# Changing a nanobody against a Dyella antitoxin protein

The target is an antitoxin Xre/MbcA/ParS-like toxin-binding domain-containing protein from Dyella.

Target sequence: MGIFDETVASLAAVESLRDKARMEAFDLLENEANTLANMVMQALGTRERAASWMCLRQRRLEGKSAYEVLAEGDVDRVWDLMTGAGNDSY

Starting nanobody, numbered sequentially along the chain: EVQLVESGGGVVQPGGSLRLSCAASGFIFALNNMYWYRQAAGIERELIATIAPRGSTNYVDSVKGRFTISRDNSENTMYLQMNSLRAEDTGLYYCARDGGSSGRLKYWGQGTLVTVSS

Predicted starting complex, target first:
Amino acid sequence: MGIFDETVASLAAVESLRDKARMEAFDLLENEANTLANMVMQALGTRERAASWMCLRQRRLEGKSAYEVLAEGDVDRVWDLMTGAGNDSY
Amino acid sequence: EVQLVESGGGVVQPGGSLRLSCAASGFIFALNNMYWYRQAAGIERELIATIAPRGSTNYVDSVKGRFTISRDNSENTMYLQMNSLRAEDTGLYYCARDGGSSGRLKYWGQGTLVTVSS
């Protein structure tokens, strides 16, 4: 089954770079916006899950990640998502 | 680099008022809890007020009803309005924010001195 060895190695390398980028981004969030970072960690249970969550595309953010919404300056949408207050069910 | 610069301290009579300011830079001010502490001579720093990113506030009992914490996120500035000042309020007033991933407990300003005396 050696025909897939390079494929497996290539995919593992991509995953390693992605994981590194996610953790580095979360370090920046912790230093720049500590209160938000702590809120996400408390909501998700672990730092690793919080770091991954910040990068995921969210249906409630119109397919954007929390980082993309923050980069646009819309901090309230991220706060509302974390607290559940941004749900238009009212 | 995180920087916090307090101003507005001075000498006032009992019952007087002062307004303190804290100018913040080197971080995303709008996304951090901010704090006022004070320190009288020979005593540890005492937390007196907190304000969350979206404006929710808390106070210690000794200042409730007399002090008001506020923030202007567009100007990266926090304020402390101090009314009905007492001699016991004399001390060095610090603004602070929580530490980041470095393990530092808080970032502090240099402080501004408030003296309440007749």
């Amino acid at each position: 089954m050696g025909i897939f060895d390079e494929t497996v190695a290539s995919l593992a390398a991509v995953e390693s770079l992605r994981d590194k980028a996610r953790m580095e981004a979360f370090d920046l969030l912790e230093n720049e916006a500590n209160t938000l970072a702590n809120m996400v960690m408390q909501a998700l249970g672990t730092r690793e899950r919080a770091a991954s969550w910040m990068c995921l595309r969210q249906r409630r953010l119109e397919g954007k990640s929390a980082y993309e919404v923050l980069a646009e300056g819309d901090v309230d949408r991220v706060w509302d998502l974390m607290t559940g207050a941004g749900n238009d069910s009212y | 680099e995180v920087q916090l610069v307090e101003s507005g301290g001075g000498v006032v009579q009992p019952g007087g008022s002062l307004r303190l300011s804290c100018a913040a830079s080197g971080f995303i001010f709008a996304l951090n809890n901010m704090y006022w502490y004070r320190q009288a001579a020979g005593i540890e720093r005492e937390l007196i007020a907190t304000i969350a990113p979206r404006g929710s506030t808390n106070y210690v009992d000794s200042v409730k009803g007399r002090f008001t914490i506020s923030r202007d996120n567009s100007e990266n500035t926090m304020y402390l309005q101090m009314n009905s000042l007492r001699a016991e309020d004399t001390g060095l007033y610090y603004c602070a924010r929580d530490g980041g991933s470095s393990g530092r407990l808080k970032y502090w300003g240099q402080g501004t001195l408030v003296t309440v005396s007749s």

All structures and binding effects described here are computed, and none has been measured.

## Step 1: N32D

What happens when the binder's N32, in CDR1, becomes aspartate?

Prediction: The design ranks lower, and the parent stays. N32 rests against target A33 and hydrogen-bonds to the backbone of target E32 and N34. The variant has no reliable pose, possibly because aspartate adds a charge and cannot donate a side-chain hydrogen bond.

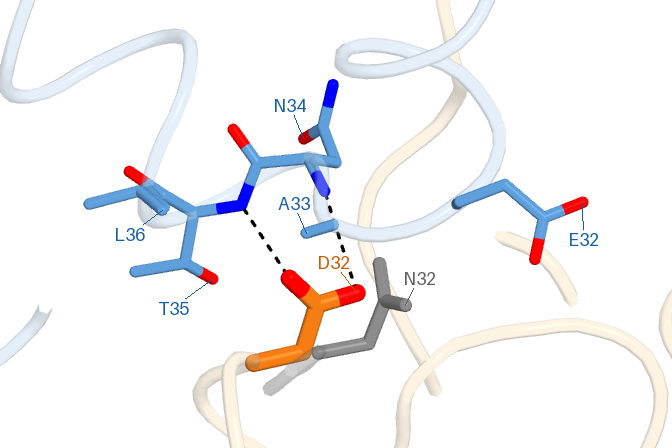
N32D near target E32 to L36, with the old side chain gray, the new one orange and target residues blue. Each close-up shows one of several predicted models, with close polar atoms joined by dashes; the text counts only contacts that most of the models share.

## Step 2: L31V and P53R

How does the binder fare with valine at CDR1 position 31 and arginine at CDR2 position 53?

Prediction: The calculation disfavors the pair. L31 packs against target A33, V75 and W79, and P53 against target T35 and W79. The variant's placement is uncertain. Valine may fall short of this largely hydrophobic patch, or arginine may crowd it.

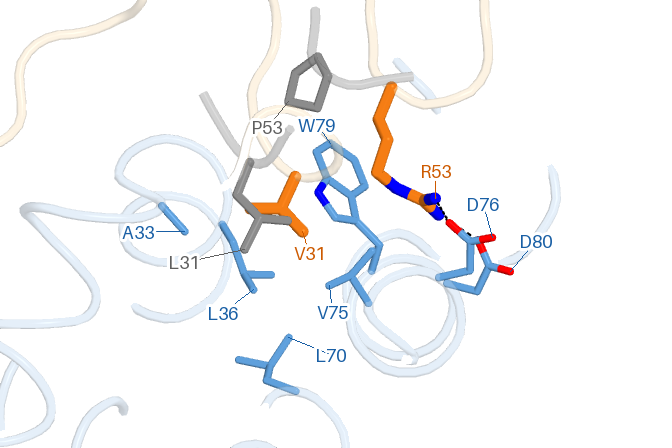
L31V and P53R with target A33, V75, W79 and their neighbors.

## Step 3: F27Y and L31Q

What follows from making these CDR1 side chains more polar?

Prediction: A large loss is predicted, with no dependable pose. F27 only grazes target N31 and E32, whereas L31 sits on the hydrophobic patch. Burying glutamine's amide there could be costly, but tyrosine may share the blame.

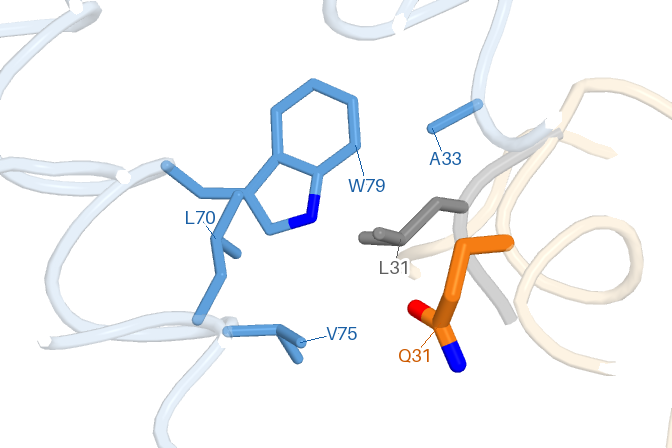
L31Q laid onto the parent's pose, beside target A33, L70, V75 and W79.

## Step 4: R97N

Can asparagine stand in for the binder's R97 in CDR3?

Prediction: The change is predicted to be harmful. R97 hydrogen-bonds to the backbone of target N31. Asparagine can also donate hydrogen bonds but is probably too short to reach, though the variant's own contacts are unresolved.

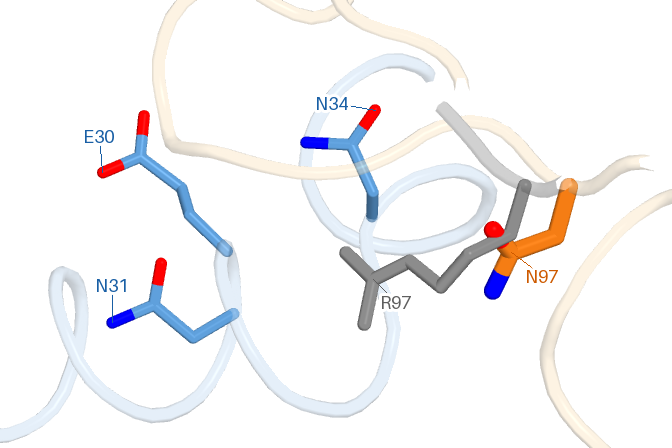
R97N near target E30, N31 and N34.

## Step 5: N32L

How does leucine do at binder position 32?

Prediction: It ranks far lower, and the binder cannot be placed with confidence. Leucine resembles asparagine in size, but its side chain cannot bond to the backbone of target E32 and N34. This suggests that packing against target A33 is not enough.

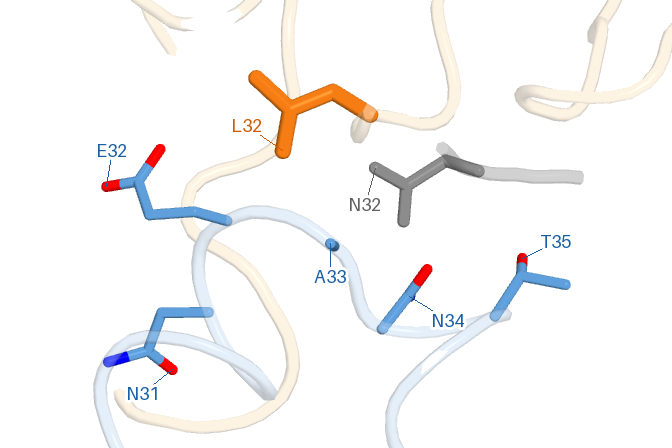
N32L alongside target N31 to T35.

## Step 6: F27R

What if the aromatic F27 of CDR1 becomes arginine?

Prediction: The modelled interface deteriorates sharply, leaving no trustworthy pose. The light contact of F27 with target N31 and E32 does not explain so large an effect. The ring may help hold CDR1 in shape.

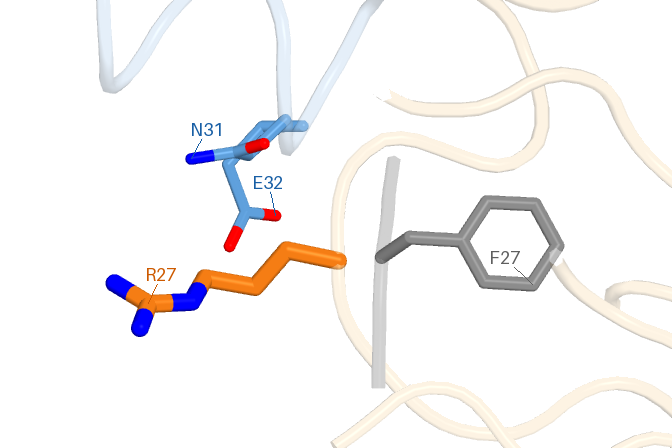
R27 from F27R, laid onto the parent's pose near target N31 and E32.

## Step 7: R97G

What is the effect of removing the side chain at binder position 97?

Prediction: The result is a predicted loss, with an uncertain pose. Glycine has nothing to extend toward the backbone of target N31 and may also loosen CDR3. As with asparagine, lost reach is a plausible cause.

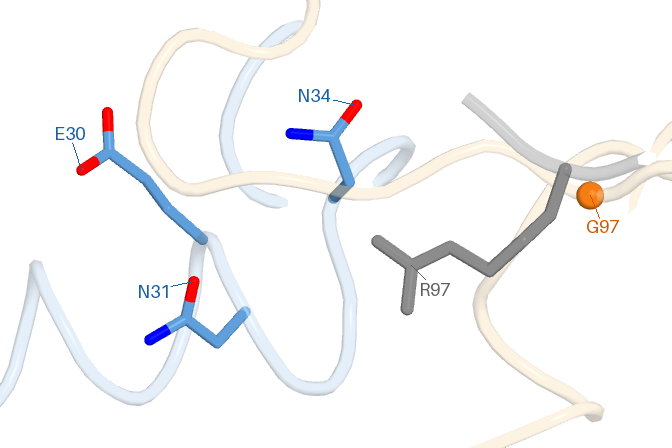
R97G beside target E30, N31 and N34.

## Step 8: I28R

Does arginine suit position 28 of CDR1?

Prediction: This variant ranks below the parent. I28 lies against target E32 and hydrogen-bonds to it through its own backbone. Arginine might seem a natural partner for glutamate, yet no convincing pose emerges. Branched isoleucine may be better at positioning that backbone.

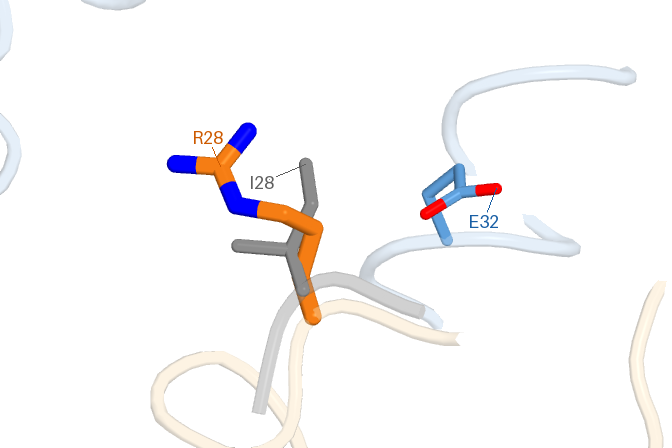
I28R next to target E32.

## Step 9: I28N

How does a small, neutral amide fare at the same position?

Prediction: The calculation strongly disfavors it and settles on no clear pose. Asparagine retains the backbone groups that bond to target E32, as arginine does, so both losses point to the shape or hydrophobic packing of isoleucine.

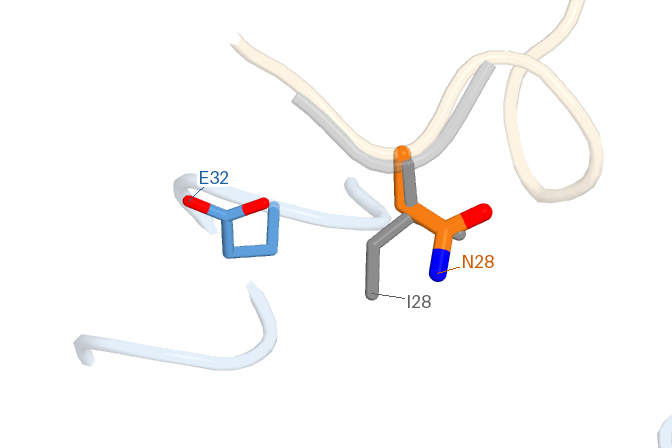
I28N next to target E32.

## Step 10: R104D

What does reversing the charge at CDR3 position 104 do?

Prediction: The design ranks higher, and R104D is carried forward in the new parent. Neither residue makes lasting contact with the target, so direct contacts do not explain the gain. An effect on the conformation of CDR3 is possible.

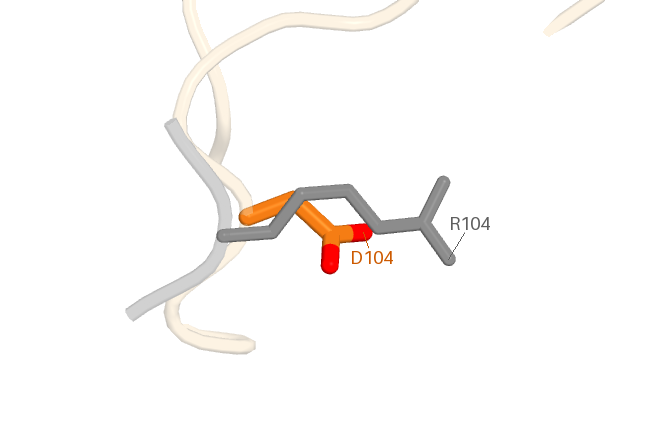
R104D, with no target residue close enough to be drawn.

## Step 11: N32D

How does aspartate at binder position 32 fare with D104 present?

Prediction: It ranks lower and is dropped. D32 packs against target A33 and N34, and its hydrogen bonds go to the backbone of target N34 and T35, where those of N32 go to E32 and N34.

In CDR3, the G100 backbone gains bonds to target N34 and N38, and the S102 backbone to target N38. However, binder G99 loses its bond to target N34, while P53 and S101 lose their packing against target T35 and E30, respectively. The new contacts apparently do not compensate.

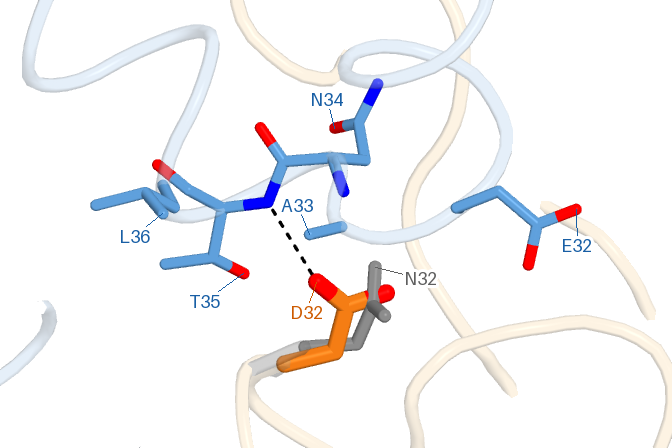
N32D among target E32, A33, N34, T35 and L36.

## Step 12: L31V and G99A

What comes of shortening L31 in CDR1 while adding a methyl group to G99 in CDR3?

Prediction: Together they bring a large predicted loss and no reliable placement. In this parent, L31 contacts target A33, L36, V75 and W79, and the G99 backbone bonds to target N34. Valine may underfill the patch and alanine may restrict the loop, but their effects cannot be separated.

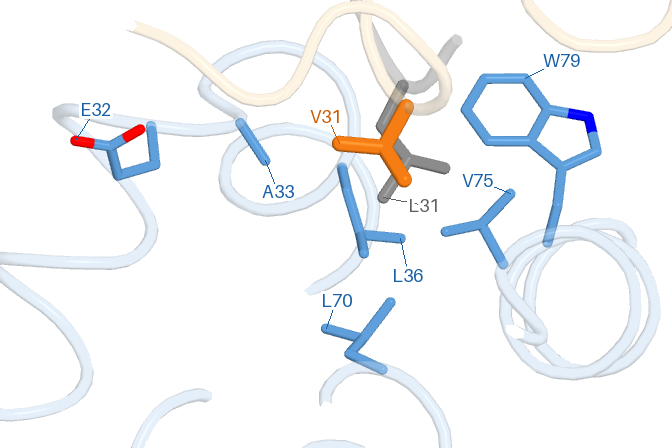
L31V facing target residues including A33, L36, V75 and W79.

## Step 13: L31I and R97S

How does the binder respond to isoleucine at 31 combined with serine at 97?

Prediction: The modelled interface deteriorates greatly, and the pose becomes uncertain. Isoleucine branches closer to the backbone than leucine and may fit the hydrophobic patch poorly. Serine probably cannot reach target N31 as R97 does. Either change, or both, could be responsible.

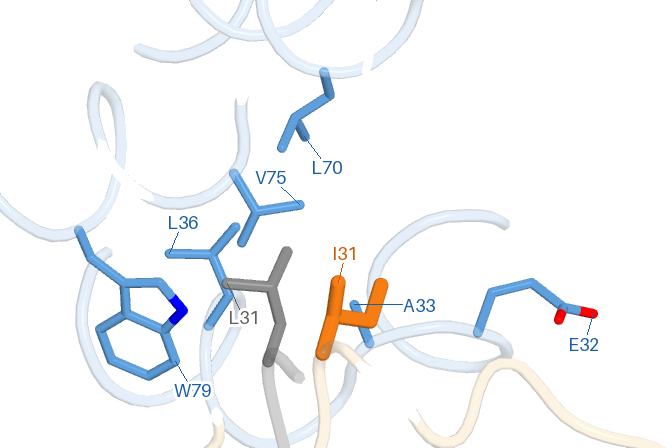
L31I facing target residues including A33, L36, V75 and W79.

## Step 14: N32D and D98S

What happens when aspartate at binder position 32 comes with serine at 98 in CDR3?

Prediction: The modelled interface improves, and both changes join the parent. D32 keeps the packing against target A33, gives up the bond to target E32, and bonds to the backbone of target N34 and T35 and the T35 side chain. S98 hydrogen-bonds to target N34, which D98 only brushes.

The binder's G100 backbone gains bonds to target N34 and N38. S101 shifts its backbone bond from target N31 to E30 while losing its packing on E30, and P53 loses contact with target T35.

Since N32D alone ranks lower on the same parent, D98S makes the difference, perhaps through its new bond or by removing a charge that repels D32. D98S is not tested alone, so whether D32 contributes remains open.

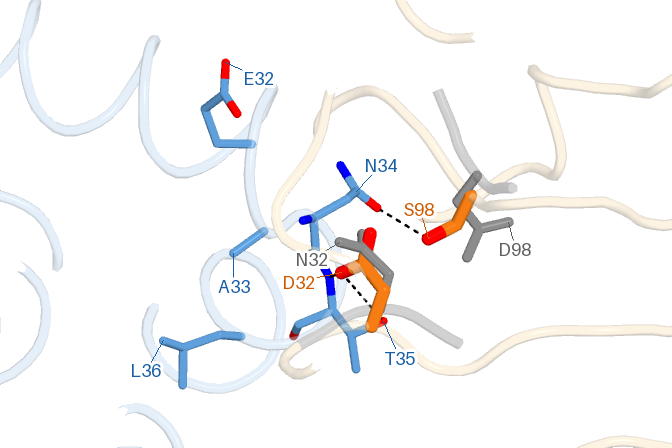
N32D and D98S beside target E32 to L36.

## Step 15: A30G

Does the methyl group of A30 in CDR1 matter?

Prediction: Removing it is predicted to be harmless, with about the same rank, and the parent keeps A30. Alanine and glycine each just skim target V75, so there seems to be little packing to lose.

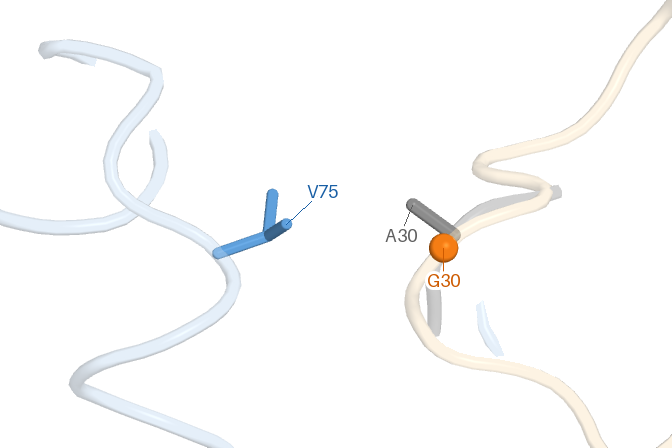
A30G near target V75.

## Step 16: D32K and G99N

What is the effect of lysine at binder position 32 together with asparagine at 99?

Prediction: The pair ranks far below the parent and has no well-defined pose. Long, positive lysine is unlikely to reproduce the bonds D32 accepts from target N34 and T35. Asparagine may also distort the loop where G99 bonds to target N34.

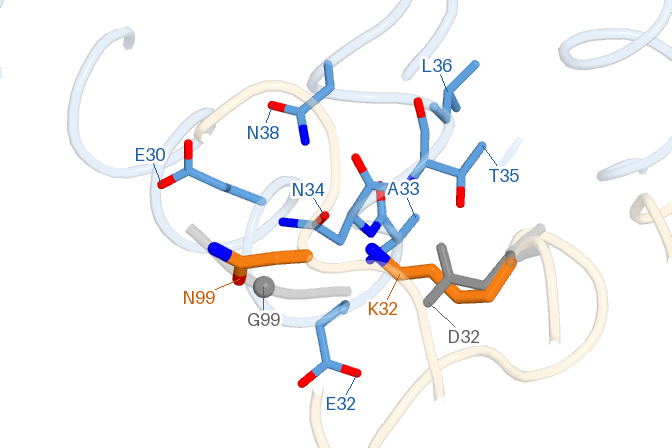
D32K and G99N laid onto the parent's pose, near target residues including A33, N34, T35 and N38.

## Step 17: R97H and S98L

How do histidine and leucine fare at these adjacent CDR3 positions?

Prediction: The combination is heavily disfavored by the calculation, and its contacts cannot be assigned. Histidine may not reach the backbone of target N31, and leucine lacks the hydroxyl with which S98 bonds to target N34. Neither effect is isolated.

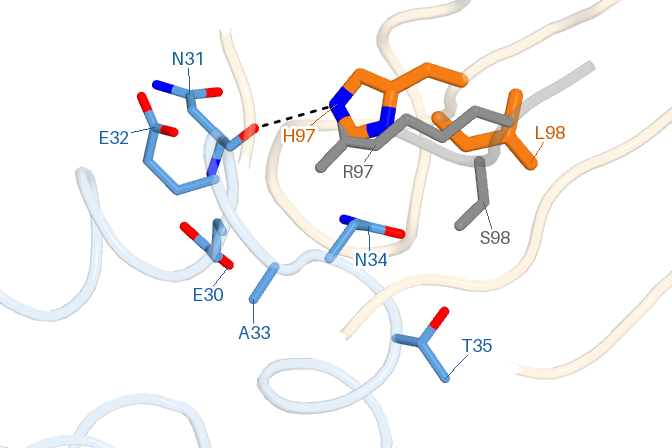
R97H and S98L alongside target E30 to T35.

## The resulting design

The best design comes from step 14 and carries N32D, D98S and R104D. It ranks far higher than the start, and its interface is predicted with moderate confidence.

Final sequence: EVQLVESGGGVVQPGGSLRLSCAASGFIFALDNMYWYRQAAGIERELIATIAPRGSTNYVDSVKGRFTISRDNSENTMYLQMNSLRAEDTGLYYCARSGGSSGDLKYWGQGTLVTVSS

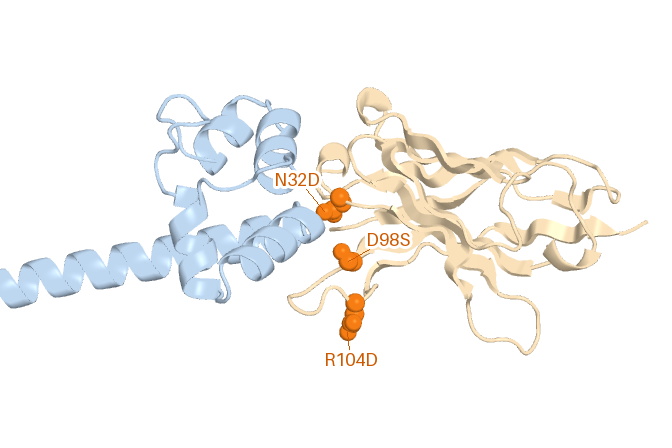
The final complex, with the target pale blue, the binder pale orange and the side chains that differ from the start as orange spheres.

## What this target wants from a binder

The predictions favor hydrophobic cover for target A33, L36, V75 and W79, supplied by leucine at binder position 31. Every replacement there ranks lower, though always alongside another change. In CDR2, P53 and R54 also lie against target W79, and R54, which is never varied, forms a salt bridge with target D80. Beside target E32, the calculation favors aromatic F27 and branched, hydrophobic I28.

Along target E30 to N38, the predictions favor well-placed hydrogen bonds. These come from the binder's long R97, small polar side chains at 32 and 98, and the backbones of N33 and G99 to S101. Aspartate at 32 is favored only together with S98, while D104 is favored without steady target contact.

The changes to avoid, by these predictions, are arginine at binder position 27, polar residues at 28, leucine at 32 and shorter side chains at 97. Replacing G99 or placing leucine at 98 or lysine at 32 also looks risky, although that evidence comes only from paired changes.